User: The target is a HEAT repeat domain-containing protein from a Clostridiaceae bacterium.

Target sequence: MFAVTVQKVEKWAQKKKINKLISKGLSSDNKEVRIAAISALGKCGDESAMHQLIGLLRDPDADIRCAVVEALGTMANPRSLEFVKQAMNNESDEKVREKAKWAVNQIREKIAKIEKE

Starting antibody Fv, numbered sequentially along each chain: VH: EVQLQESGPSLVKPSQTLSLTCSVTGDSITSHFSSWIRKFPGNKLEYMGYIINDGWTYYHPSLKSRISITRDTSKNQYYLQLNSVTTEDTATYYCASLFLDVWGAGTTVTVSS VL: DIVLTQSPATLSVTPGDSVSLSCRASQSISINVHWYQQKSHESPRLLIKYAKTLESGIPSRFSGSGSGTDFTLSINSVETEDFGMYFCQQYSGRVVTFGGGTKLEIK

This is the structural model for those sequences.
């Protein structure tokens, strides 16, 4: 089987291939591929993508955690708010904690829009 | 389409452990997270807890000393154990998706001598 | 724990009536209220999420409103399949709680 590349992940993102992003992108042992898949999932807005991202909030790699909180902030699904807040409060890496704070603000802005509608 | 179904004993004696299984079928993308909820006689609903994909659990504080939620990914199943049951644990038990969008059919458990 | 108080406990109506069901939170929960329907011998079904967002596949006669502590589920022109129990649920913070329910029954 051929290795999954960032270019393949970007192609799957353009074609909205959510299942491939999850099954082939997120499972890659290549960190750059994983981060590209995480970013693509954040942009798709799919509830299944959100569930997968929540499951990665405690990844041992700080770069992965940073990408995950950024993806959840980009997605801004109100259901992720409490999980991202818990990640922010428990995070030891300053870069990740600052990105999680940004993500919390993005999700709160989405909630405020829903409230005014 | 994700479907959840509870199974286990309908009768458990006081002081025993209640053990239930949630079997998940359908799209596996949304099936790796399970919540447990119970409905008492009189229609009161109580959220019991959840397990997420990396094995992390949350338990309602009132149950924390007695409850365990586990999983077996090879069987696509989630499990509830509730220790030291009393008649006040008589209820219909549901498994559901993490955010309670999809619920199982429920299984009624009576705790009685 | 945040307490959700639903009123009335029972609401008796004729098909075609329009009704409103109340859910009141013991403290502000912003828009973190969700509404479920449970008919006899069925599992709960999600109707409304985040106070007013209609779940896919739910008829448009259902709507939700409110923010803070006072929330309303409205059914415009009740149909016979709408009779059953209605629960509000919240997950602001770490604790998930449900309201005591409102029974919608035929008059």
């Amino acid at each position: 089987m051929f290795a999954v590349t960032v270019q393949k992940v970007e192609k799957w993102a353009q074609k909205k291939k959510i299942n491939k992003l999850i099954s082939k992108g997120l499972s890659s042992d290549n960190k750059e591929v994983r981060i590209a898949a995480i970013s693509a999932l954040g942009k798709c807005g799919d509830e299944s993508a959100m569930h997968q991202l929540i499951g990665l909030l405690r990844d041992p790699d700080a770069d992965i955690r940073c990408a995950v909180v950024e993806a959840l902030g980009t997605m801004a699904n109100p259901r992720s708010l409490e999980f991202v807040k818990q990640a922010m409060n428990n995070e030891s890496d300053e870069k990740v904690r600052e990105k999680a704070k940004w993500a919390v603000n993005q999700i709160r802005e989405k909630i405020a829009k829903i409230e005014k509608e | 389409e994700v479907q959840l179904q509870e199974s286990g004993p309908s009768l458990v004696k006081p002081s025993q452990t209640l053990s239930l299984t949630c079997s998940v079928t359908g799209d596996s993308i949304t099936s790796h997270f399970s919540s447990w909820i119970r409905k008492f006689p009189g229609n009161k609903l109580e959220y019991m807890g959840y397990i997420i994909n990396d094995g992390w659990t949350y338990y309602h504080p009132s149950l924390k000393s007695r409850i365990s939620i586990t999983r077996d990914t090879s069987k696509n199943q989630y499990y509830l154990q509730l220790n030291s049951v009393t008649t006040e644990d008589t209820a219909t038990y549901y498994c559901a998706s993490l955010f309670l969008d999809v619920w199982g059919a429920g299984t009624t458990v009576t705790v009685s001598s | 724990d945040i307490v959700l108080t639903q009123s009335p406990a029972t609401l008796s109506v004729t098909p075609g009536d329009s009704v409103s069901l109340s859910c009141r939170a013991s403290q502000s929960i912003s828009i973190n209220v969700h509404w479920y329907q449970q008919k006899s011998h069925e599992s709960p079904r999600l109707l409304i999420k985040y106070a007013k967002t209609l779940e896919s596949g739910i008829p448009s006669r259902f709507s939700g409103s409110g923010s803070g502590t006072d929330f309303t589920l409205s059914i415009n022109s009740v149909e016979t399949e709408d009779f059953g129990m209605y629960f509000c649920q919240q997950y602001s913070g770490r604790v998930v709680t449900f309201g005591g329910g409102t029974k919608l029954e035929i008059k």

Reply: All structures and binding outcomes discussed here are computed rather than measured.

User: What happens with heavy Asn53→Ser and heavy Leu98→Ile?

Reply: The calculation strongly disfavors this mutant. In the parent, heavy Leu98 in CDR-H3 rests against target Phe83, and heavy Asn53 grazes target Gln52 and Gly55. The mutant has no reliable pose, so contacts cannot explain the drop.

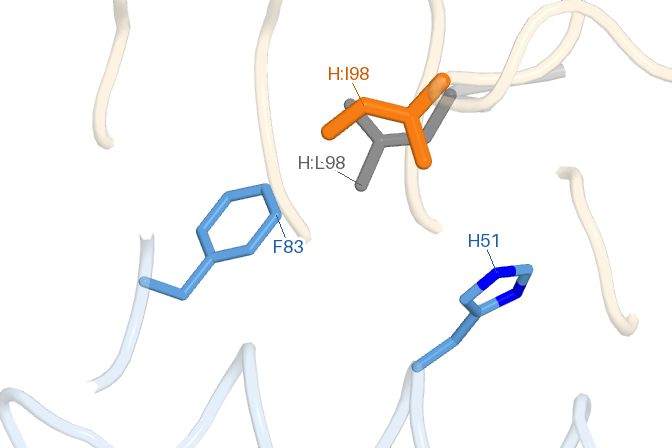
Heavy Leu98→Ile near target His51 and Phe83, with the old side chain gray, the new one orange and the target blue. In every panel, a dashed line is a polar contact in that particular model; the discussion ignores those that don't recur across predictions.

User: And heavy Ile52→Leu with light Arg94→Phe?

Reply: This pair is favored and becomes the parent. Heavy Ile52 only brushed target Arg58, whereas leucine packs against target Ile54 and Phe83. In CDR-L3, light Arg94 hardly reached target Gln86, while phenylalanine lies against target Glu82, Phe83 and Gln86. Both plausibly help bury an exposed hydrophobic patch.

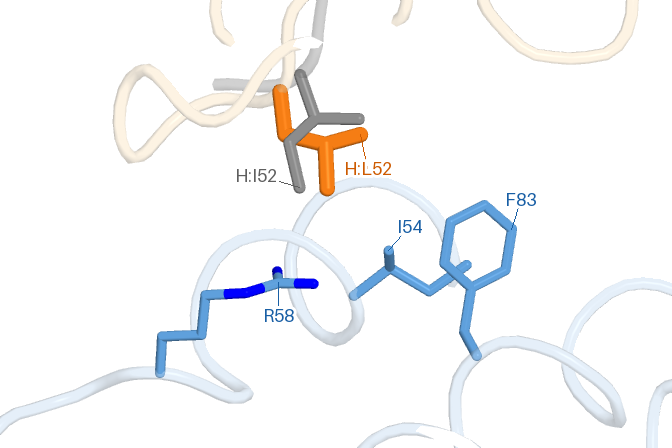
Heavy Ile52→Leu with target Ile54, Arg58 and Phe83.

User: What about heavy Leu100→Pro and light Asn32→Leu?

Reply: The calculation favors them, and both are carried forward. Light position 32 in CDR-L1 goes from no stable contact to a nonpolar one with target Ile111. Light Tyr50 shifts its hydrogen bond from the target's Arg79 backbone to its Asn77. Heavy position 100 has no lasting target contact either way, so any effect there is probably indirect.

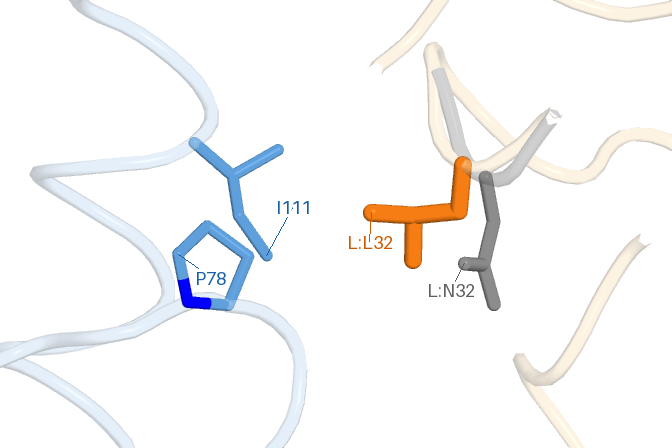
Light Asn32→Leu with target Pro78 and Ile111.

User: Suppose the light chain takes Thr53→Lys, Gly93→Ser and Val96→Phe?

Reply: These are favored, giving a new parent. Light Phe96 reaches target Phe83, which valine did not, so aromatic packing may contribute. Light position 53 still lacks a steady contact, and light 93 still skims target Glu82. Nearby, light Leu32 moves from target Ile111 to Pro78, and light His34 gains a hydrogen bond to target Arg79.

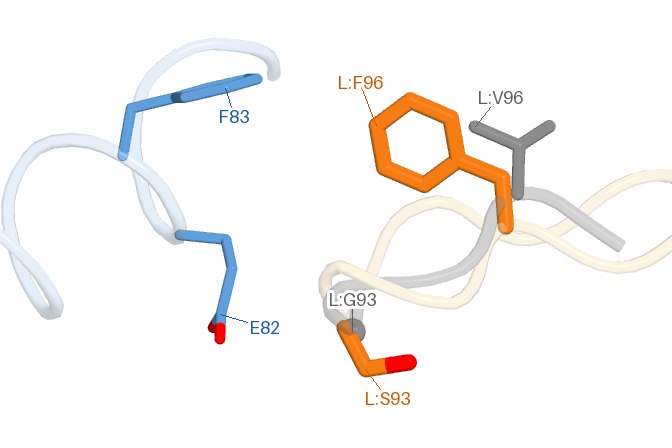
Light Gly93→Ser and Val96→Phe with target Glu82 and Phe83.

User: How do heavy His32→Arg, light Ser30→Leu and light Ser92→Ala fare?

Reply: The calculation favors the set, and the parent takes all three. Light Leu30 packs on target Ile111, which serine only grazed, perhaps covering the surface light Leu32 vacated. Heavy Arg32 lies against target His51 as histidine did, and light position 92 remains marginal to target Glu82.

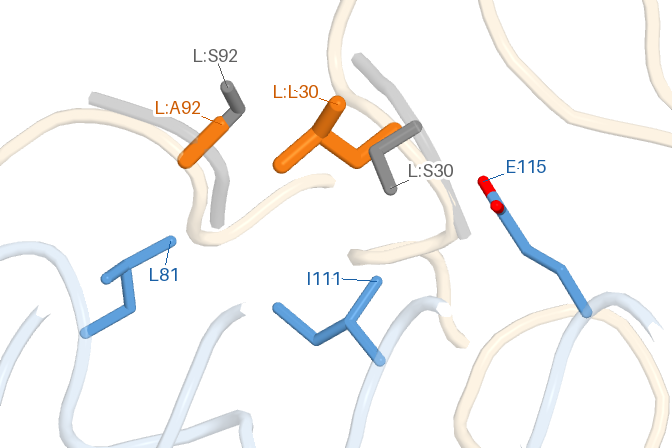
Light Ser30→Leu and Ser92→Ala with target Leu81, Ile111 and Glu115.

User: What do heavy Ser31→Asn and heavy Ser34→Trp do?

Reply: They are disfavored, so the parent stands. Both CDR-H1 serines touch the target lightly. Asparagine keeps only faint contact with target His51 and Gln52, and tryptophan makes no steady contact. Heavy Leu52 and Phe99 both lose target Ile54, although heavy Phe33 gains it, suggesting that the added bulk rearranges neighboring loops.

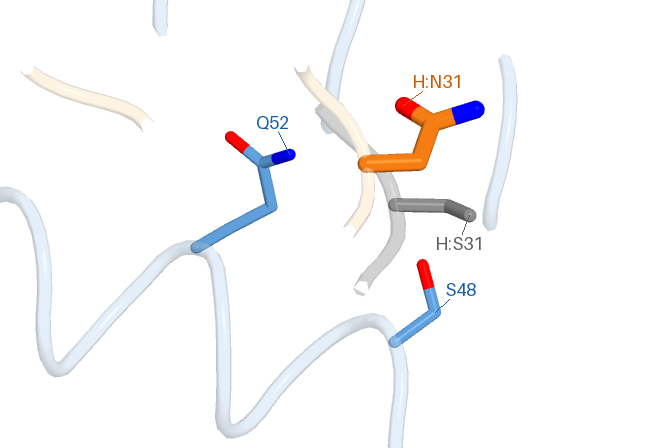
Heavy Ser31→Asn with target Ser48 and Gln52.

User: And heavy Asp101→Glu, light Tyr50→Trp and light Phe94→Tyr?

Reply: The calculation disfavors this combination. Heavy Glu101 preserves the salt bridge to target Arg79 and adds a hydrogen bond to target His51. However, light Trp50 gives up tyrosine's hydrogen bond to target Asn77 and its packing on target Arg79, while light Tyr94 loses target Phe83. Those losses may outweigh the gain.

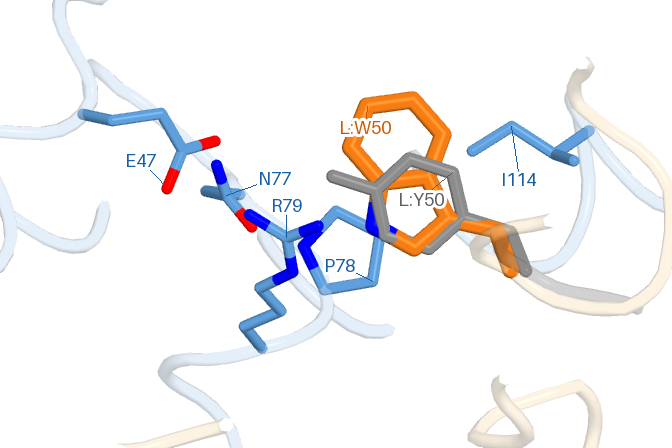
Light Tyr50→Trp with target Glu47, Asn77, Pro78, Arg79 and Ile114.

User: What about heavy Asn53→Gly with light Tyr91→Asp?

Reply: That pair is disfavored. Heavy Asn53 hydrogen-bonds to target Gln52 in this parent, and glycine has no side chain to do so. Light Asp91 replaces ring packing on target Arg79 with a salt bridge, which may not repay the cost of burying a charge.

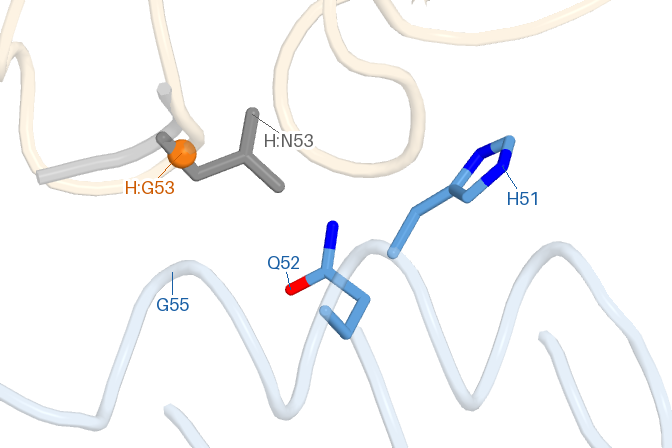
Heavy Asn53→Gly with target His51, Gln52 and Gly55.

User: How about heavy Ser31→Ala, heavy Ser34→Ala and light Ser93→Gly?

Reply: The calculation disfavors them. The alanines lose the serines' faint contacts, and light position 93 still brushes target Glu82. Heavy Arg32 leaves target His51 as heavy Phe33 takes its place, and heavy Phe99 loses target Ile54. Given the earlier mutant at these heavy positions, the serines may help shape CDR-H1.

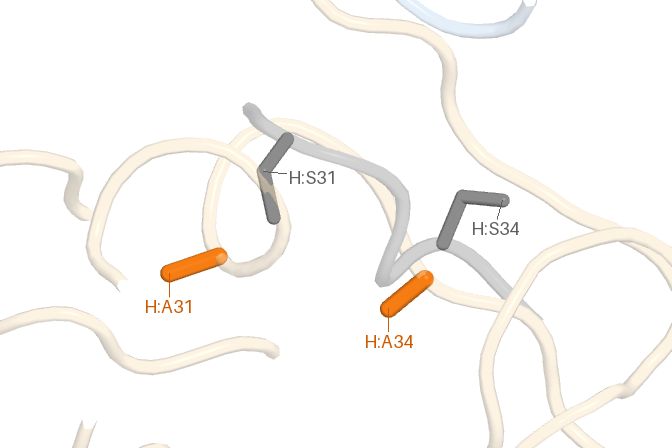
Heavy Ser31→Ala and Ser34→Ala, with the old binder overlaid on the new pose and no target residue near enough to draw.

User: What follows from heavy Asp54→Asn, heavy Trp56→Asn and light Lys53→Arg?

Reply: This mutant is disfavored. In CDR-H2, heavy Asn54 gains a hydrogen bond to the target's Gly55 backbone, but heavy Asn56 scarcely reaches target Arg58, against which the broad tryptophan ring lay. That is a plausible cost. Light Arg53 keeps the packing on target Ile114 and the salt bridge to target Glu117 that lysine makes in this parent.

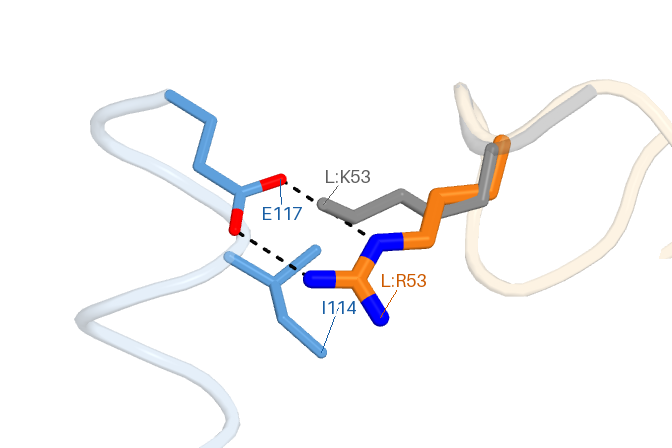
Light Lys53→Arg with target Ile114 and Glu117.

User: And heavy Asn53→Asp with light Phe94→Trp?

Reply: The calculation disfavors the pair. Aspartate, lacking asparagine's donor group, loses the hydrogen bond to target Gln52. Light Trp94 stays on target Phe83 and gains a hydrogen bond to target Gln86, but leaves target Glu82. Either change could be responsible.

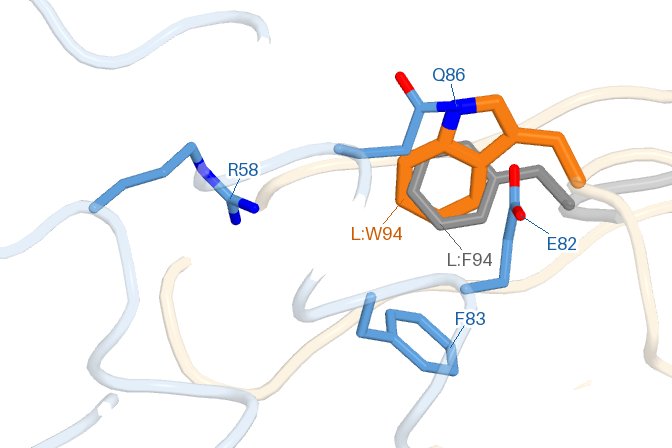
Light Phe94→Trp with target Arg58, Glu82, Phe83 and Gln86.

User: What about heavy Phe99→Ser, light Leu30→Val and light Tyr91→Phe?

Reply: They are disfavored. Heavy Phe99 nestles among target Met50, Ile54, Arg79 and Phe83, and serine trades all that for a hydrogen bond to target Glu47. Heavy Asp101 also loses its salt bridge. Light Val30 and Phe91 keep their packing partners, so the vacated hydrophobic site is the likeliest cause.

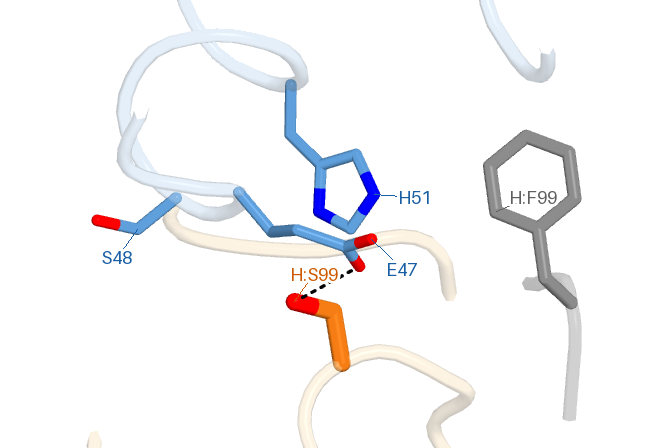
Heavy Phe99→Ser with target Glu47, Ser48 and His51, the old binder overlaid on the new pose.

User: Suppose we take heavy Asn53→Arg, light Leu32→Ser and light Phe94→Tyr?

Reply: The calculation disfavors this mutant. Heavy Arg53 still bonds to target Gln52, adds a hydrogen bond to target Ser27, and packs on target Leu26, Gly55 and Leu56. Light Tyr94 keeps phenylalanine's partners here. But light Ser32 loses target Pro78 and light Leu30 loses target Ile111, so reduced nonpolar contact from CDR-L1 may dominate.

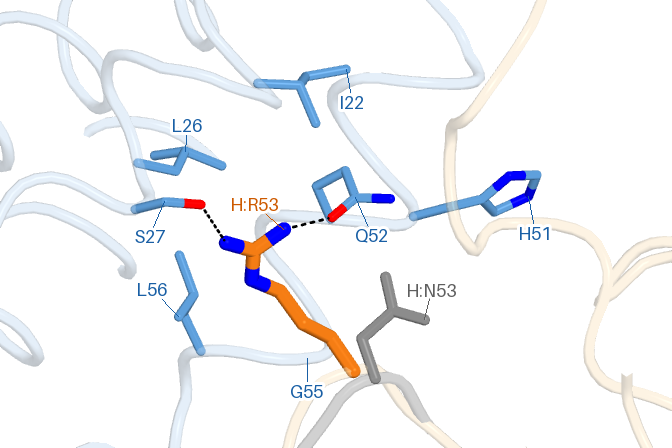
Heavy Asn53→Arg with target Leu26, Ser27, Gln52, Gly55 and their neighbors.

User: How do heavy Asp101→Thr and light Leu30→Ile compare?

Reply: They are disfavored relative to the parent. Threonine turns an awkward like-charge approach to target Glu47 into a hydrogen bond, but sacrifices the salt bridge to target Arg79. Light Ile30 only grazes target Ile111, where leucine packed. Relieving the repulsion apparently does not offset these losses.

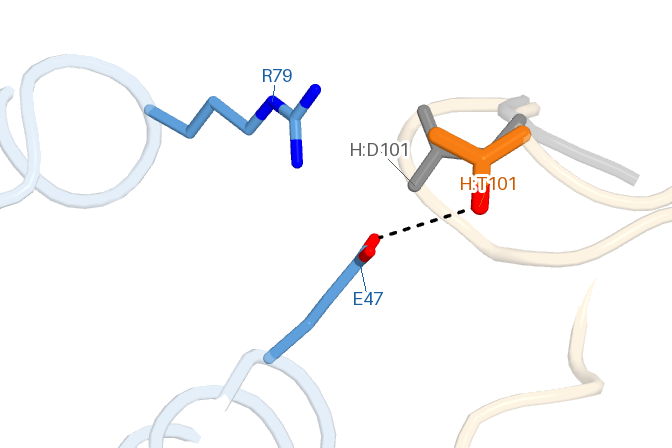
Heavy Asp101→Thr with target Glu47 and Arg79.

User: And heavy Trp56→Glu, light Leu30→Trp and light Lys52→Met?

Reply: The calculation disfavors these. In CDR-L2, light Lys52 hydrogen-bonds to the backbone of target Ile114, Glu115 and Glu117, probably capping the helix end. Methionine retains some packing but cannot donate those bonds. Heavy Glu56 still lies on target Arg58 and light Trp30 on target Ile111, which points to the lost cap as a possible cause.

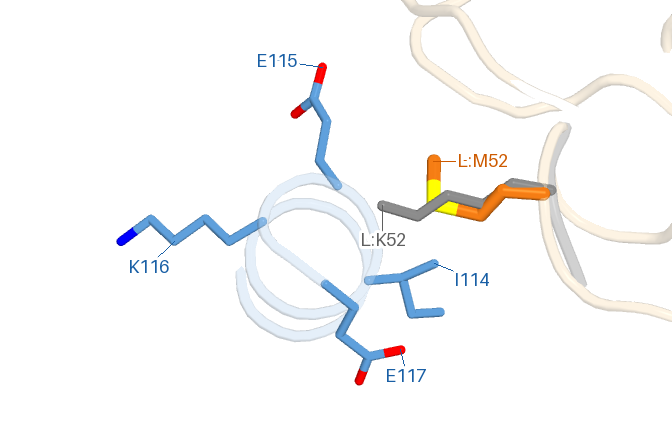
Light Lys52→Met with target Ile114, Glu115, Lys116 and Glu117.

User: What happens with heavy Arg32→Asn and heavy Phe99→Met?

Reply: This mutant is strongly disfavored. Heavy Asn32 only skims target His51, where arginine packed. Heavy Met99, though hydrophobic, abandons the phenylalanine site for target Glu47, and both heavy Asp101 and light His34 lose their bonds to target Arg79. Together with the serine mutant, this suggests that the site needs a ring's shape as well as hydrophobicity.

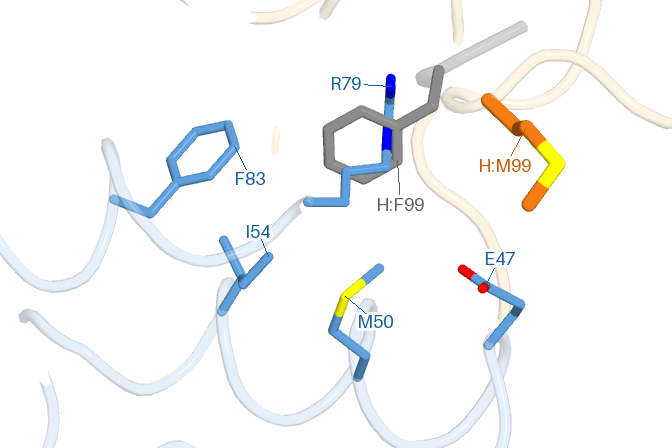
Heavy Phe99→Met with target Glu47, Met50, Ile54, Arg79 and Phe83.

User: What about heavy Tyr50→Met with light Ser93→Lys?

Reply: The calculation rates this about level with the parent, which is retained. Methionine packs on target Phe83 as tyrosine did, and light Lys93 makes firmer contact with target Glu82. Heavy Arg32 and Leu98 lose target His51 while heavy Phe33 gains it, so gains and losses may cancel.

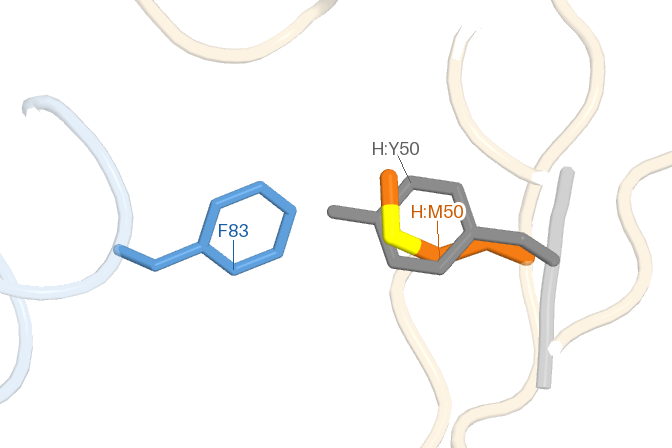
Heavy Tyr50→Met with target Phe83.

User: Which design comes out best, and what does this target want?

Reply: The best, strongly favored over the start and with a confidently predicted interface, carries heavy His32→Arg, Ile52→Leu and Leu100→Pro, plus light Ser30→Leu, Asn32→Leu, Thr53→Lys, Ser92→Ala, Gly93→Ser, Arg94→Phe and Val96→Phe.

Its sequence: VH: EVQLQESGPSLVKPSQTLSLTCSVTGDSITSRFSSWIRKFPGNKLEYMGYILNDGWTYYHPSLKSRISITRDTSKNQYYLQLNSVTTEDTATYYCASLFPDVWGAGTTVTVSS VL: DIVLTQSPATLSVTPGDSVSLSCRASQSILILVHWYQQKSHESPRLLIKYAKKLESGIPSRFSGSGSGTDFTLSINSVETEDFGMYFCQQYASFVFTFGGGTKLEIK

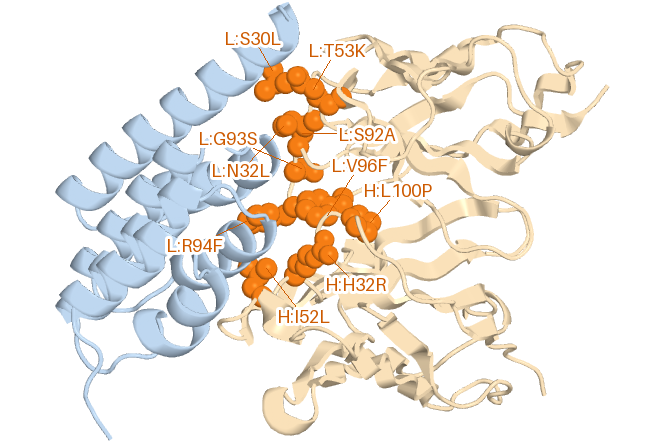
The final complex, target pale blue and binder pale orange, with side chains that differ from the start as orange spheres.

Because substitutions came in groups, individual roles are inferences. The predictions favor hydrophobic cover over target Met50, Ile54 and Phe83, centered on heavy Phe99 and supported by heavy Leu52 and Leu98 and light Phe94 and Phe96. Heavy position 50 appears to accept tyrosine or methionine. Leucines at light 30 and 32 suit target Ile111 and Pro78.

Around these, the predictions favor an acid at heavy 101 and tyrosines at light 50 and 91 for target Arg79, tryptophan at heavy 56 against target Arg58, and a hydrogen-bonding side chain at heavy 53 for target Gln52. Lysines at light 52 and 53 suit the target's acidic C-terminal end.

They argue against removing the ring at heavy 99, replacing the serines at heavy 31 and 34, losing the backbone bonds from light Lys52, or giving up established packing for a new polar contact.